The target is a bacterial protein containing a DUF302 domain. Its binding site spans several strands, along with the helices and loops around them.

Target sequence: MTPNSDNGIMSIPSRQSVDKTLEKLQAMLRAKDVAVFALIDHSGEAAKAGMKMPPTKVLIFGNPKAGTPLMLAAPSLAIDLPLKILVWEDTQNKVWISYNTPEYLQKRHGVP

The starting design, a helical minibinder of 75 residues: MEEEESEEERRRRILKLLFLYMAILLYVINRFKFEGGSMSEEELEEVIEEARRRYRERVGGDSEEFDRRIDEFFR

The predicted pose of the binder on its target:
Amino acid sequence: MTPNSDNGIMSIPSRQSVDKTLEKLQAMLRAKDVAVFALIDHSGEAAKAGMKMPPTKVLIFGNPKAGTPLMLAAPSLAIDLPLKILVWEDTQNKVWISYNTPEYLQKRHGVP
Amino acid sequence: MEEEESEEERRRRILKLLFLYMAILLYVINRFKFEGGSMSEEELEEVIEEARRRYRERVGGDSEEFDRRIDEFFR
């Protein structure tokens, strides 16, 4: 499946592997003191369960100084925060960086 | 001395915070592509300008404020 922006998800291509893309993203975030809360390895968990899927990982990061006032003003946004970047390989072996658009989050949480 | 915040002012504050926070994410992604050689300087400028345009259109915000906050976040 190729990326589709009609569903509130924006995807940008990467010429590097999923793991290399994430390695560099994490390094950039650490250099700027942005908190990395988690790296979710979906493809690794599938492998632990004896199943195979293309590399698929979610990087969860944020800045409480930016996110806390937002969640105070619109508490339901907490279900979609901190910020998340999906880095994944499609069936044609192309690597994508995907994220929820601000317009989608605005609409989903009733921010007119 | 307490200023009441109108519903419209609250809405704008929420949108400002949301779009700035999401613009940080976009900047991180595209800076990575530029530094990795998979994006030209011209392409990076186009992505940044699009982010400014969305901020102006959706938030009503000043492009100079947008640029300043992005620079401050990544210093």
């Amino acid at each position: 499946m190729t990326p589709n922006s009609d569903n509130g998800i924006m995807s940008i291509p990467s010429r590097q592997s999923v793991d290399k893309t994430l390695e560099k993203l994490q390094a950039m975030l650490r250099a700027k003191d942005v908190a990395v809360f988690a790296l979710i390895d979906h493809s690794g968990e599938a492998a632990k369960a004896g199943m195979k899927m293309p590399p698929t990982k979610v990087l969860i990061f944020g800045n409480p100084k930016a996110g806390t006032p937002l969640m105070l003003a619109a508490p339901s946004l907490a279900i979609d925060l901190p910020l998340k970047i999906l880095v994944w390989e499609d069936t044609q072996n192309k690597v994508w960086i995907s994220y929820n658009t601000p317009e989608y989050l605005q609409k989903r949480h009733g921010v007119p | 001395m307490e200023e009441e915040e109108s519903e419209e002012e609250r809405r704008r504050r929420i949108l400002k915070l949301l779009f700035l926070y999401m613009a940080i994410l976009l900047y991180v992604i595209n800076r990575f592509k530029f530094e990795g050689g998979s994006m030209s300087e011209e392409e990076l400028e186009e992505v940044i300008e699009e982010a400014r345009r969305r901020y102006r259109e959706r938030v009503g915000g000043d492009s100079e404020e947008f640029d300043r906050r992005i620079d401050e976040f990544f210093r």

The binder's long first helix lay across the site, from the target's A73 and P112 at one end, over strand residues such as L83 and Y99, to R15 and Q16 at the other. All structures and binding effects here were computed, not measured. Each design was made from the running best, initially the starting design, and compared with it.

## Design 1: V28W

V28W enlarged a first-helix valine that rested against the target's L29. The prediction was that, should this swap be adopted, the target would be held more weakly. No reliable pose emerged, but tryptophan may have been too bulky to fit beside that target helix.

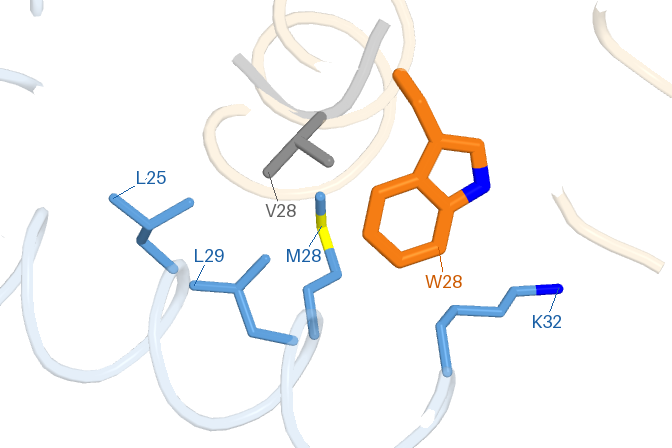
V28W near the target's L25, M28, L29 and K32, with the old side chain gray, the new one orange and target residues blue. Throughout, dashed lines are the polar contacts of just the one model drawn; some don't hold up in repeat predictions, and the text doesn't count them.

## Design 2: L15V and Y21F

The binder's L15 touched the target's Q106 and V111, while its Y21 hydrogen-bonded to the N63 backbone and sat among A66, G67, L81 and L83. The computed verdict on L15V with Y21F: probably a worse binder. The pose was uncertain, and either the shorter side chain or the missing hydroxyl could have been responsible.

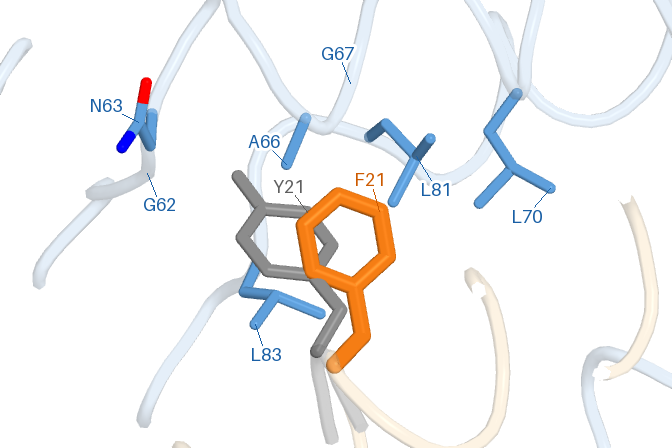
Y21F among the target's N63, A66, L81 and L83.

## Design 3: R10M and R31L

R10M and R31L made two first-helix arginines nonpolar. R10 had hydrogen-bonded to the target's A73 backbone, and R31 had leaned on its M28. Of the running best and this variant, the better predicted binder was the running best. Methionine cannot replace arginine's hydrogen bond, but without a trustworthy pose the cause stayed open.

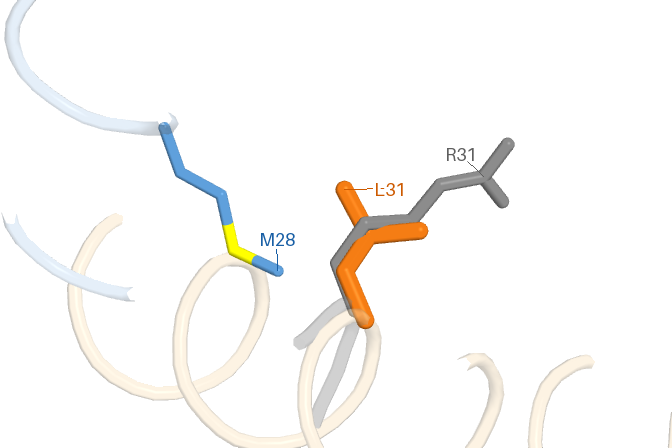
R31L beside the target's M28.

## Design 4: V28R and F32V

V28R put a charge beside the target's L29, and F32V removed a ring nestled among its Q16, T21, K24, L25 and I97. In the model, the pair seemed to hurt binding. No dependable pose resulted; a charge and a cavity would each plausibly be costly on this largely greasy patch.

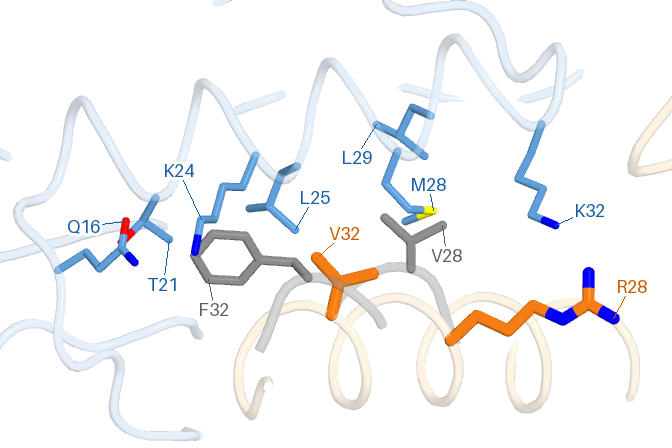
F32V and V28R near the target's T21, K24, L25 and L29.

## Design 5: M22L and I29F

Midway along the first helix, M22 met the target's T101, P102 and L105, and I29 met its strand residues I85, I97 and Y99. With M22L and I29F adopted, a weaker hold was expected. The binder could not be placed with confidence; perhaps the branched leucine or the larger ring fitted poorly.

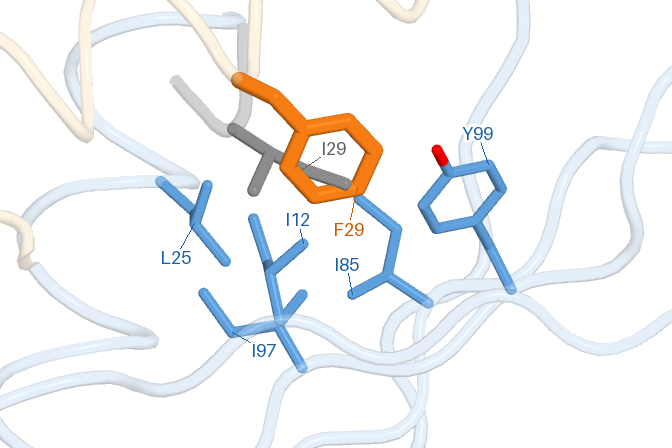
I29F by the target's I85, I97 and Y99.

## Design 6: G36D

G36D replaced a glycine at the end of the first helix that only grazed the target's Q16 and K24. It was modelled as probably a better binder and became the running best.

The aspartate hydrogen-bonded to the target's Q16 and the backbone of R15, likely fastening the helix end to that loop. The binder's F32 also gained contact with the target's S14 and M28.

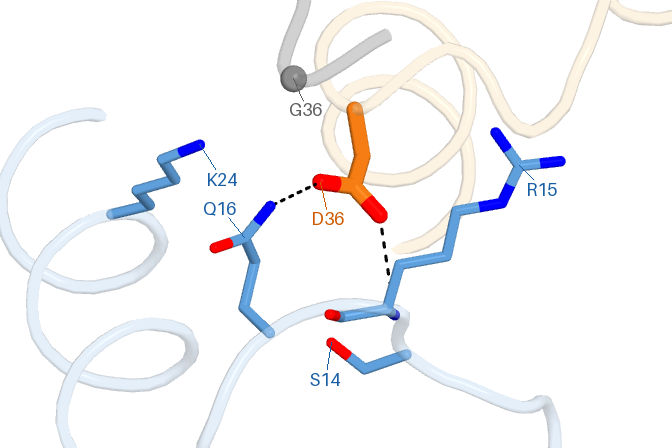
G36D beside the target's S14, R15, Q16 and K24.

## Design 7: R31M and R54M

The binder's R31 lay against the target's M28, and R54, on the second helix, formed a salt bridge with its E103. Between the running best and the R31M/R54M variant, neither was predicted to bind better. M31 only brushed the target and M54 had no lasting partner, suggesting that the bridge was dispensable. Neither swap was kept.

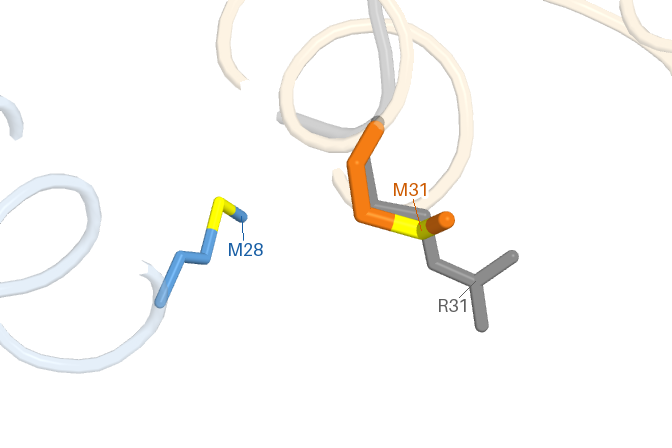
R31M next to the target's M28.

## Design 8: R54K

R54K kept the positive charge that paired with the target's E103. The swap seemed binding-neutral in the model and was set aside. Lysine scarcely reached the glutamate, again implying that this pairing contributed little.

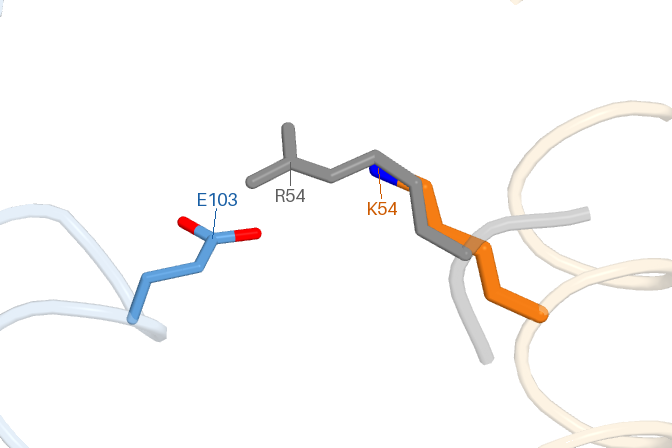
R54K near the target's E103.

## Design 9: R13E and L18F

Early in the first helix, R13 skimmed the target's A73, while L18 sat against its L70, L105 and Q106. Were R13E and L18F adopted, the prediction ran, the target would be held far more tightly. Both were carried forward.

F18 kept leucine's partners and added the target's P102 and V111, whereas E13 made no stable contact. Better filling of a hydrophobic hollow is the natural inference, though the charge reversal may also have contributed.

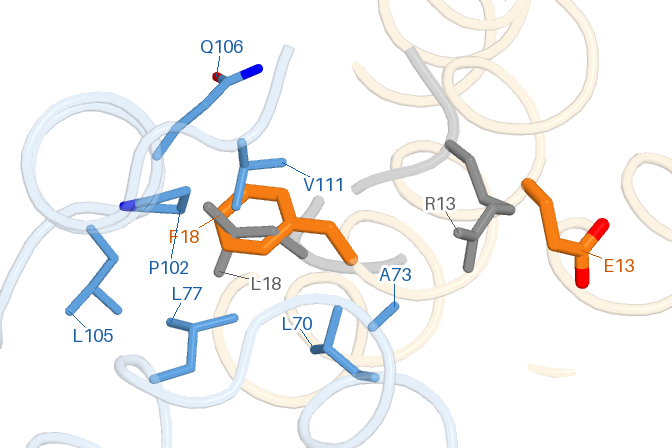
L18F and R13E with the target's L70, A73, P102, L105 and V111.

## Design 10: F32D and K33L

F32D replaced the ring surrounded by the target's S14, T21, K24, L25, M28 and I97, and K33L changed a lysine touching its I12. The computed verdict: probably a far worse binder. There was no credible pose. Burying aspartate among nonpolar groups is expensive, which makes F32D the likelier, though unproven, cause.

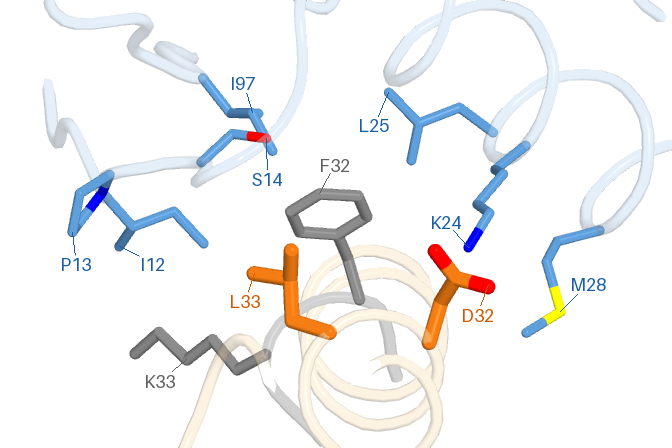
F32D and K33L near the target's I12, L25, M28 and I97.

## Design 11: R58T and F73Q

R58, on the second helix, hydrogen-bonded to the target's Q106; F73, on the third, touched its K32 and V34, with a backbone hydrogen bond to K32. Of the running best and the R58T/F73Q variant, the prediction favored neither, so the running best stood. T58 lost steady contact, while Q73 met the target's N63 and A66, perhaps offsetting the losses.

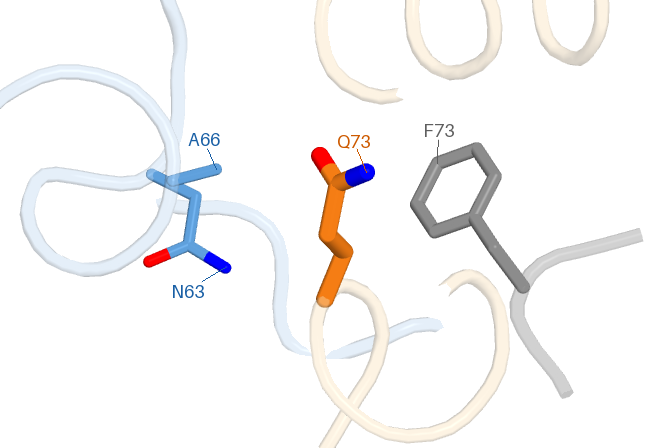
F73Q by the target's N63 and A66, with the old binder overlaid on the new pose.

## Design 12: Y21G and F32L

Y21G removed the side chain lying among the target's G62, N63, A66, L70, L81 and L83, and F32L shrank the one beside its L25, M28 and I97. Together they seemed to hurt predicted binding badly. No convincing pose remained. Lost hydrophobic bulk at either position could explain this, as could glycine's tendency to loosen helices.

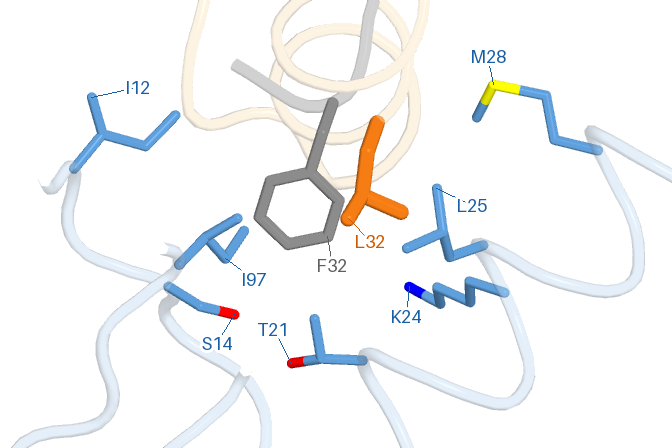
F32L among the target's T21, L25, M28 and I97.

## Design 13: Y21L and Y27W

Y21L replaced that same tyrosine near the target's A66 and L81, and Y27W replaced another against its M28 and K32. With both adopted, the target was expected to be held more tightly, and this became the running best.

L21 touched the target's A66, G67 and L81, while W27 kept its predecessor's partners. Position 21 apparently did not need a ring, and tryptophan may have covered its neighbors better, but neither swap was tested alone.

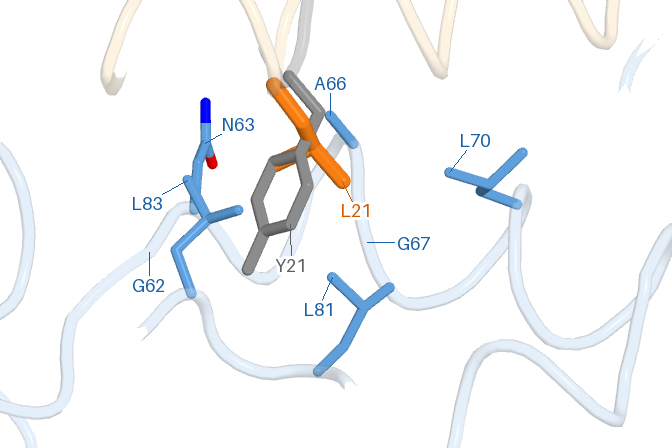
Y21L among the target's A66, G67, L81 and L83.

## Design 14: R31E and D36E

R31E reversed a charge beside the target's M28, and D36E lengthened the aspartate bonded to its R15 and Q16. The model marked this as probably a far worse binder.

E31 still touched the target's M28, and E36 held R15 but lost Q16. The longer side chain may have suited the loop poorly, or E31 may have repelled the binder's nearby E35.

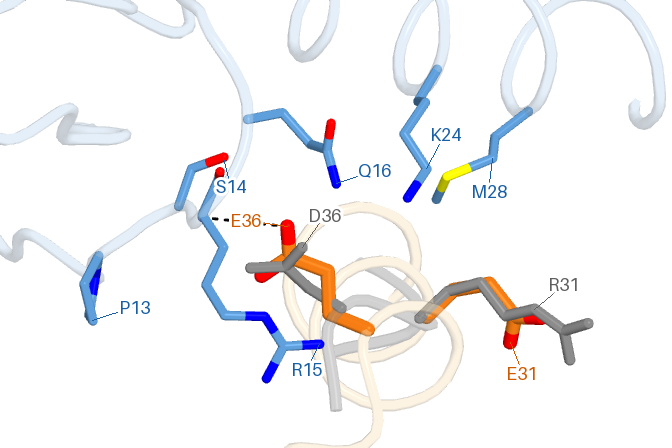
D36E and R31E with the target's R15, Q16 and M28.

## Design 15: E35D and R75I

The binder's E35 rested on the target's M28, and its terminal R75 made a backbone hydrogen bond to the target's K32. Between the running best and the E35D/R75I variant, the running best was by far the better predicted binder.

D35 kept its contact, but I75 lost the hydrogen bond. That loss, or aspartate's weaker preference for helices, might have mattered, though the contacts hardly explain so large a drop.

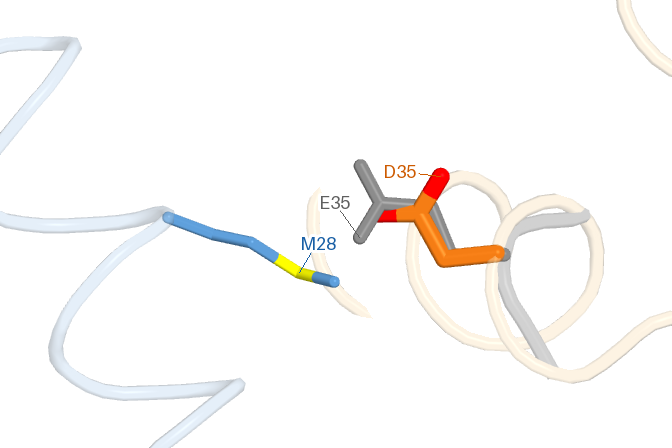
E35D beside the target's M28.

## Design 16: R58V

R58V removed an arginine that now hydrogen-bonded to the target's P112 backbone. On its own, the swap seemed to hurt modelled binding severely.

Valine found no steady partner, and the binder's L15 also lost the target's P112. Since the similarly sized threonine was tolerated in design 11, arginine's value probably depended on the surrounding sequence and pose.

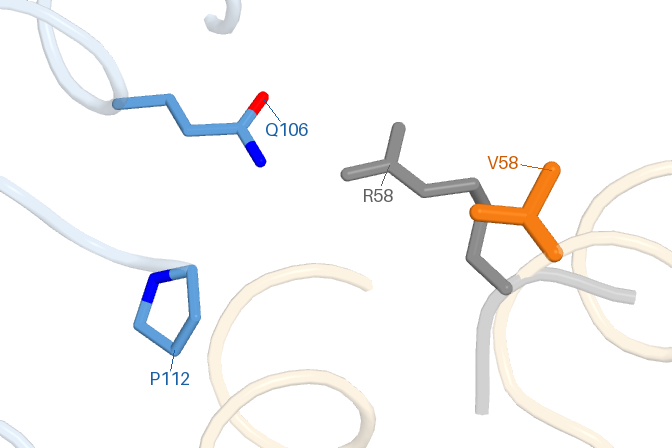
R58V near the target's Q106 and P112.

## Design 17: E13R and F73L

E13R restored arginine at a position with no stable target contact, and F73L changed the residue holding the target's K32. Adopting the pair was predicted to weaken the hold.

R13 still had no steady partner, and L73 moved to the target's N63 and A66. A similar move was tolerated in design 11, so the charge at binder position 13 may have mattered too.

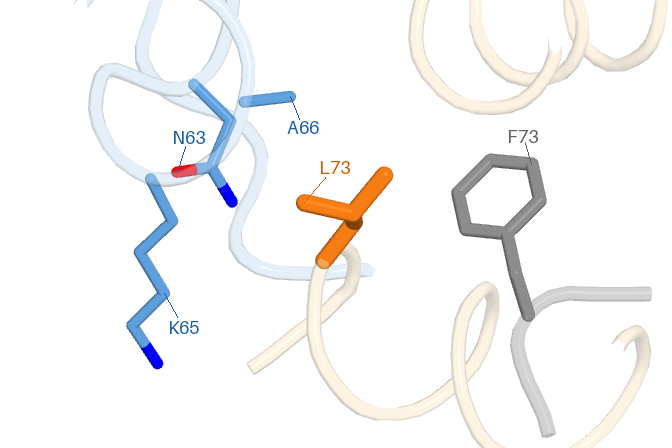
F73L by the target's N63, K65 and A66, with the old binder overlaid on the new pose.

## Design 18: D36L and R75Y

D36L replaced the aspartate bonded to the target's R15 and Q16, and R75Y changed the residue whose backbone bonded to its K32. The computed assessment: probably a far worse binder.

L36 retained only a bond from its own backbone to the target's R15, and Y75 had no lasting contact. Leucine's side chain cannot hydrogen-bond, which likely contributed, although the swaps were not separated.

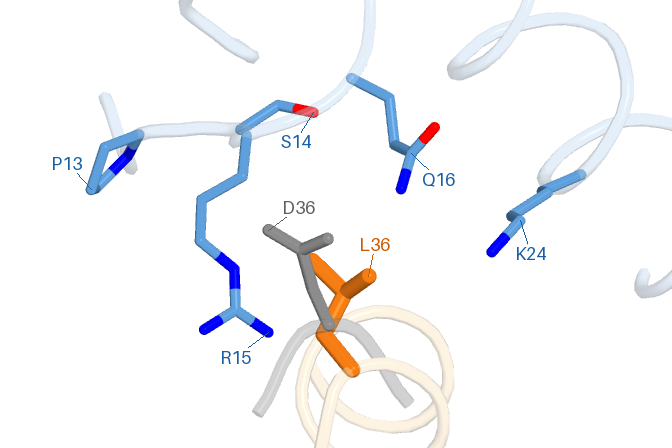
D36L beside the target's S14, R15 and Q16.

## Design 19: R54K

R54K came up again, now with the arginine making no steady target contact. Of the running best and this variant, neither was the better predicted binder, and arginine stayed. Lysine formed a salt bridge with the target's E103, but water may have competed too well for it to add much.

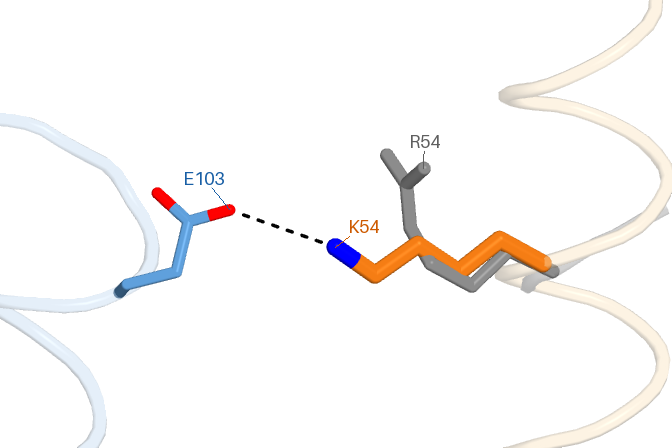
R54K with the target's E103.

## What the target wants

The overall best was design 13, which carried R13E, L18F, Y21L, Y27W and G36D. It was predicted to bind far better than the start, with a confidently modelled interface.

Its sequence: MEEEESEEERRREILKLFFLLMAILLWVINRFKFEDGSMSEEELEEVIEEARRRYRERVGGDSEEFDRRIDEFFR

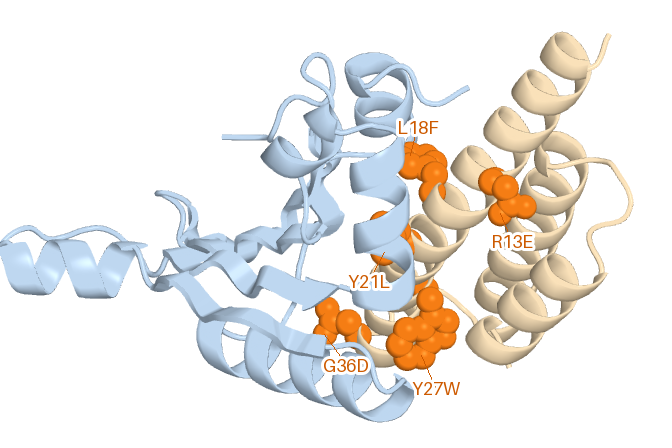
The whole final complex, with the target pale blue, the binder pale orange and side chains that differ from the start as orange spheres.

The predictions favor a long helix with a hydrophobic face sized to the site. On the binder, that means phenylalanine at 18 against the target's L70 and L105, and at 32 against its L25, M28 and I97. Between them, the best design used aliphatic side chains at 21, 22, 24, 25, 28 and 29, with tryptophan at 27. Most swaps came in pairs, so these individual preferences remain tentative.

At the ends, the predictions favor polar anchors: aspartate at binder position 36 for the target's R15 and Q16 and, in the final setting, arginine at 58 for its P112 backbone. Single swaps support both, whereas a salt bridge from binder position 54 made little difference.

They disfavor great bulk at binder position 28, and designs also fared worse when they included a charge there, a smaller or charged residue at 32, glycine at 21, or a replacement for D36 or R75.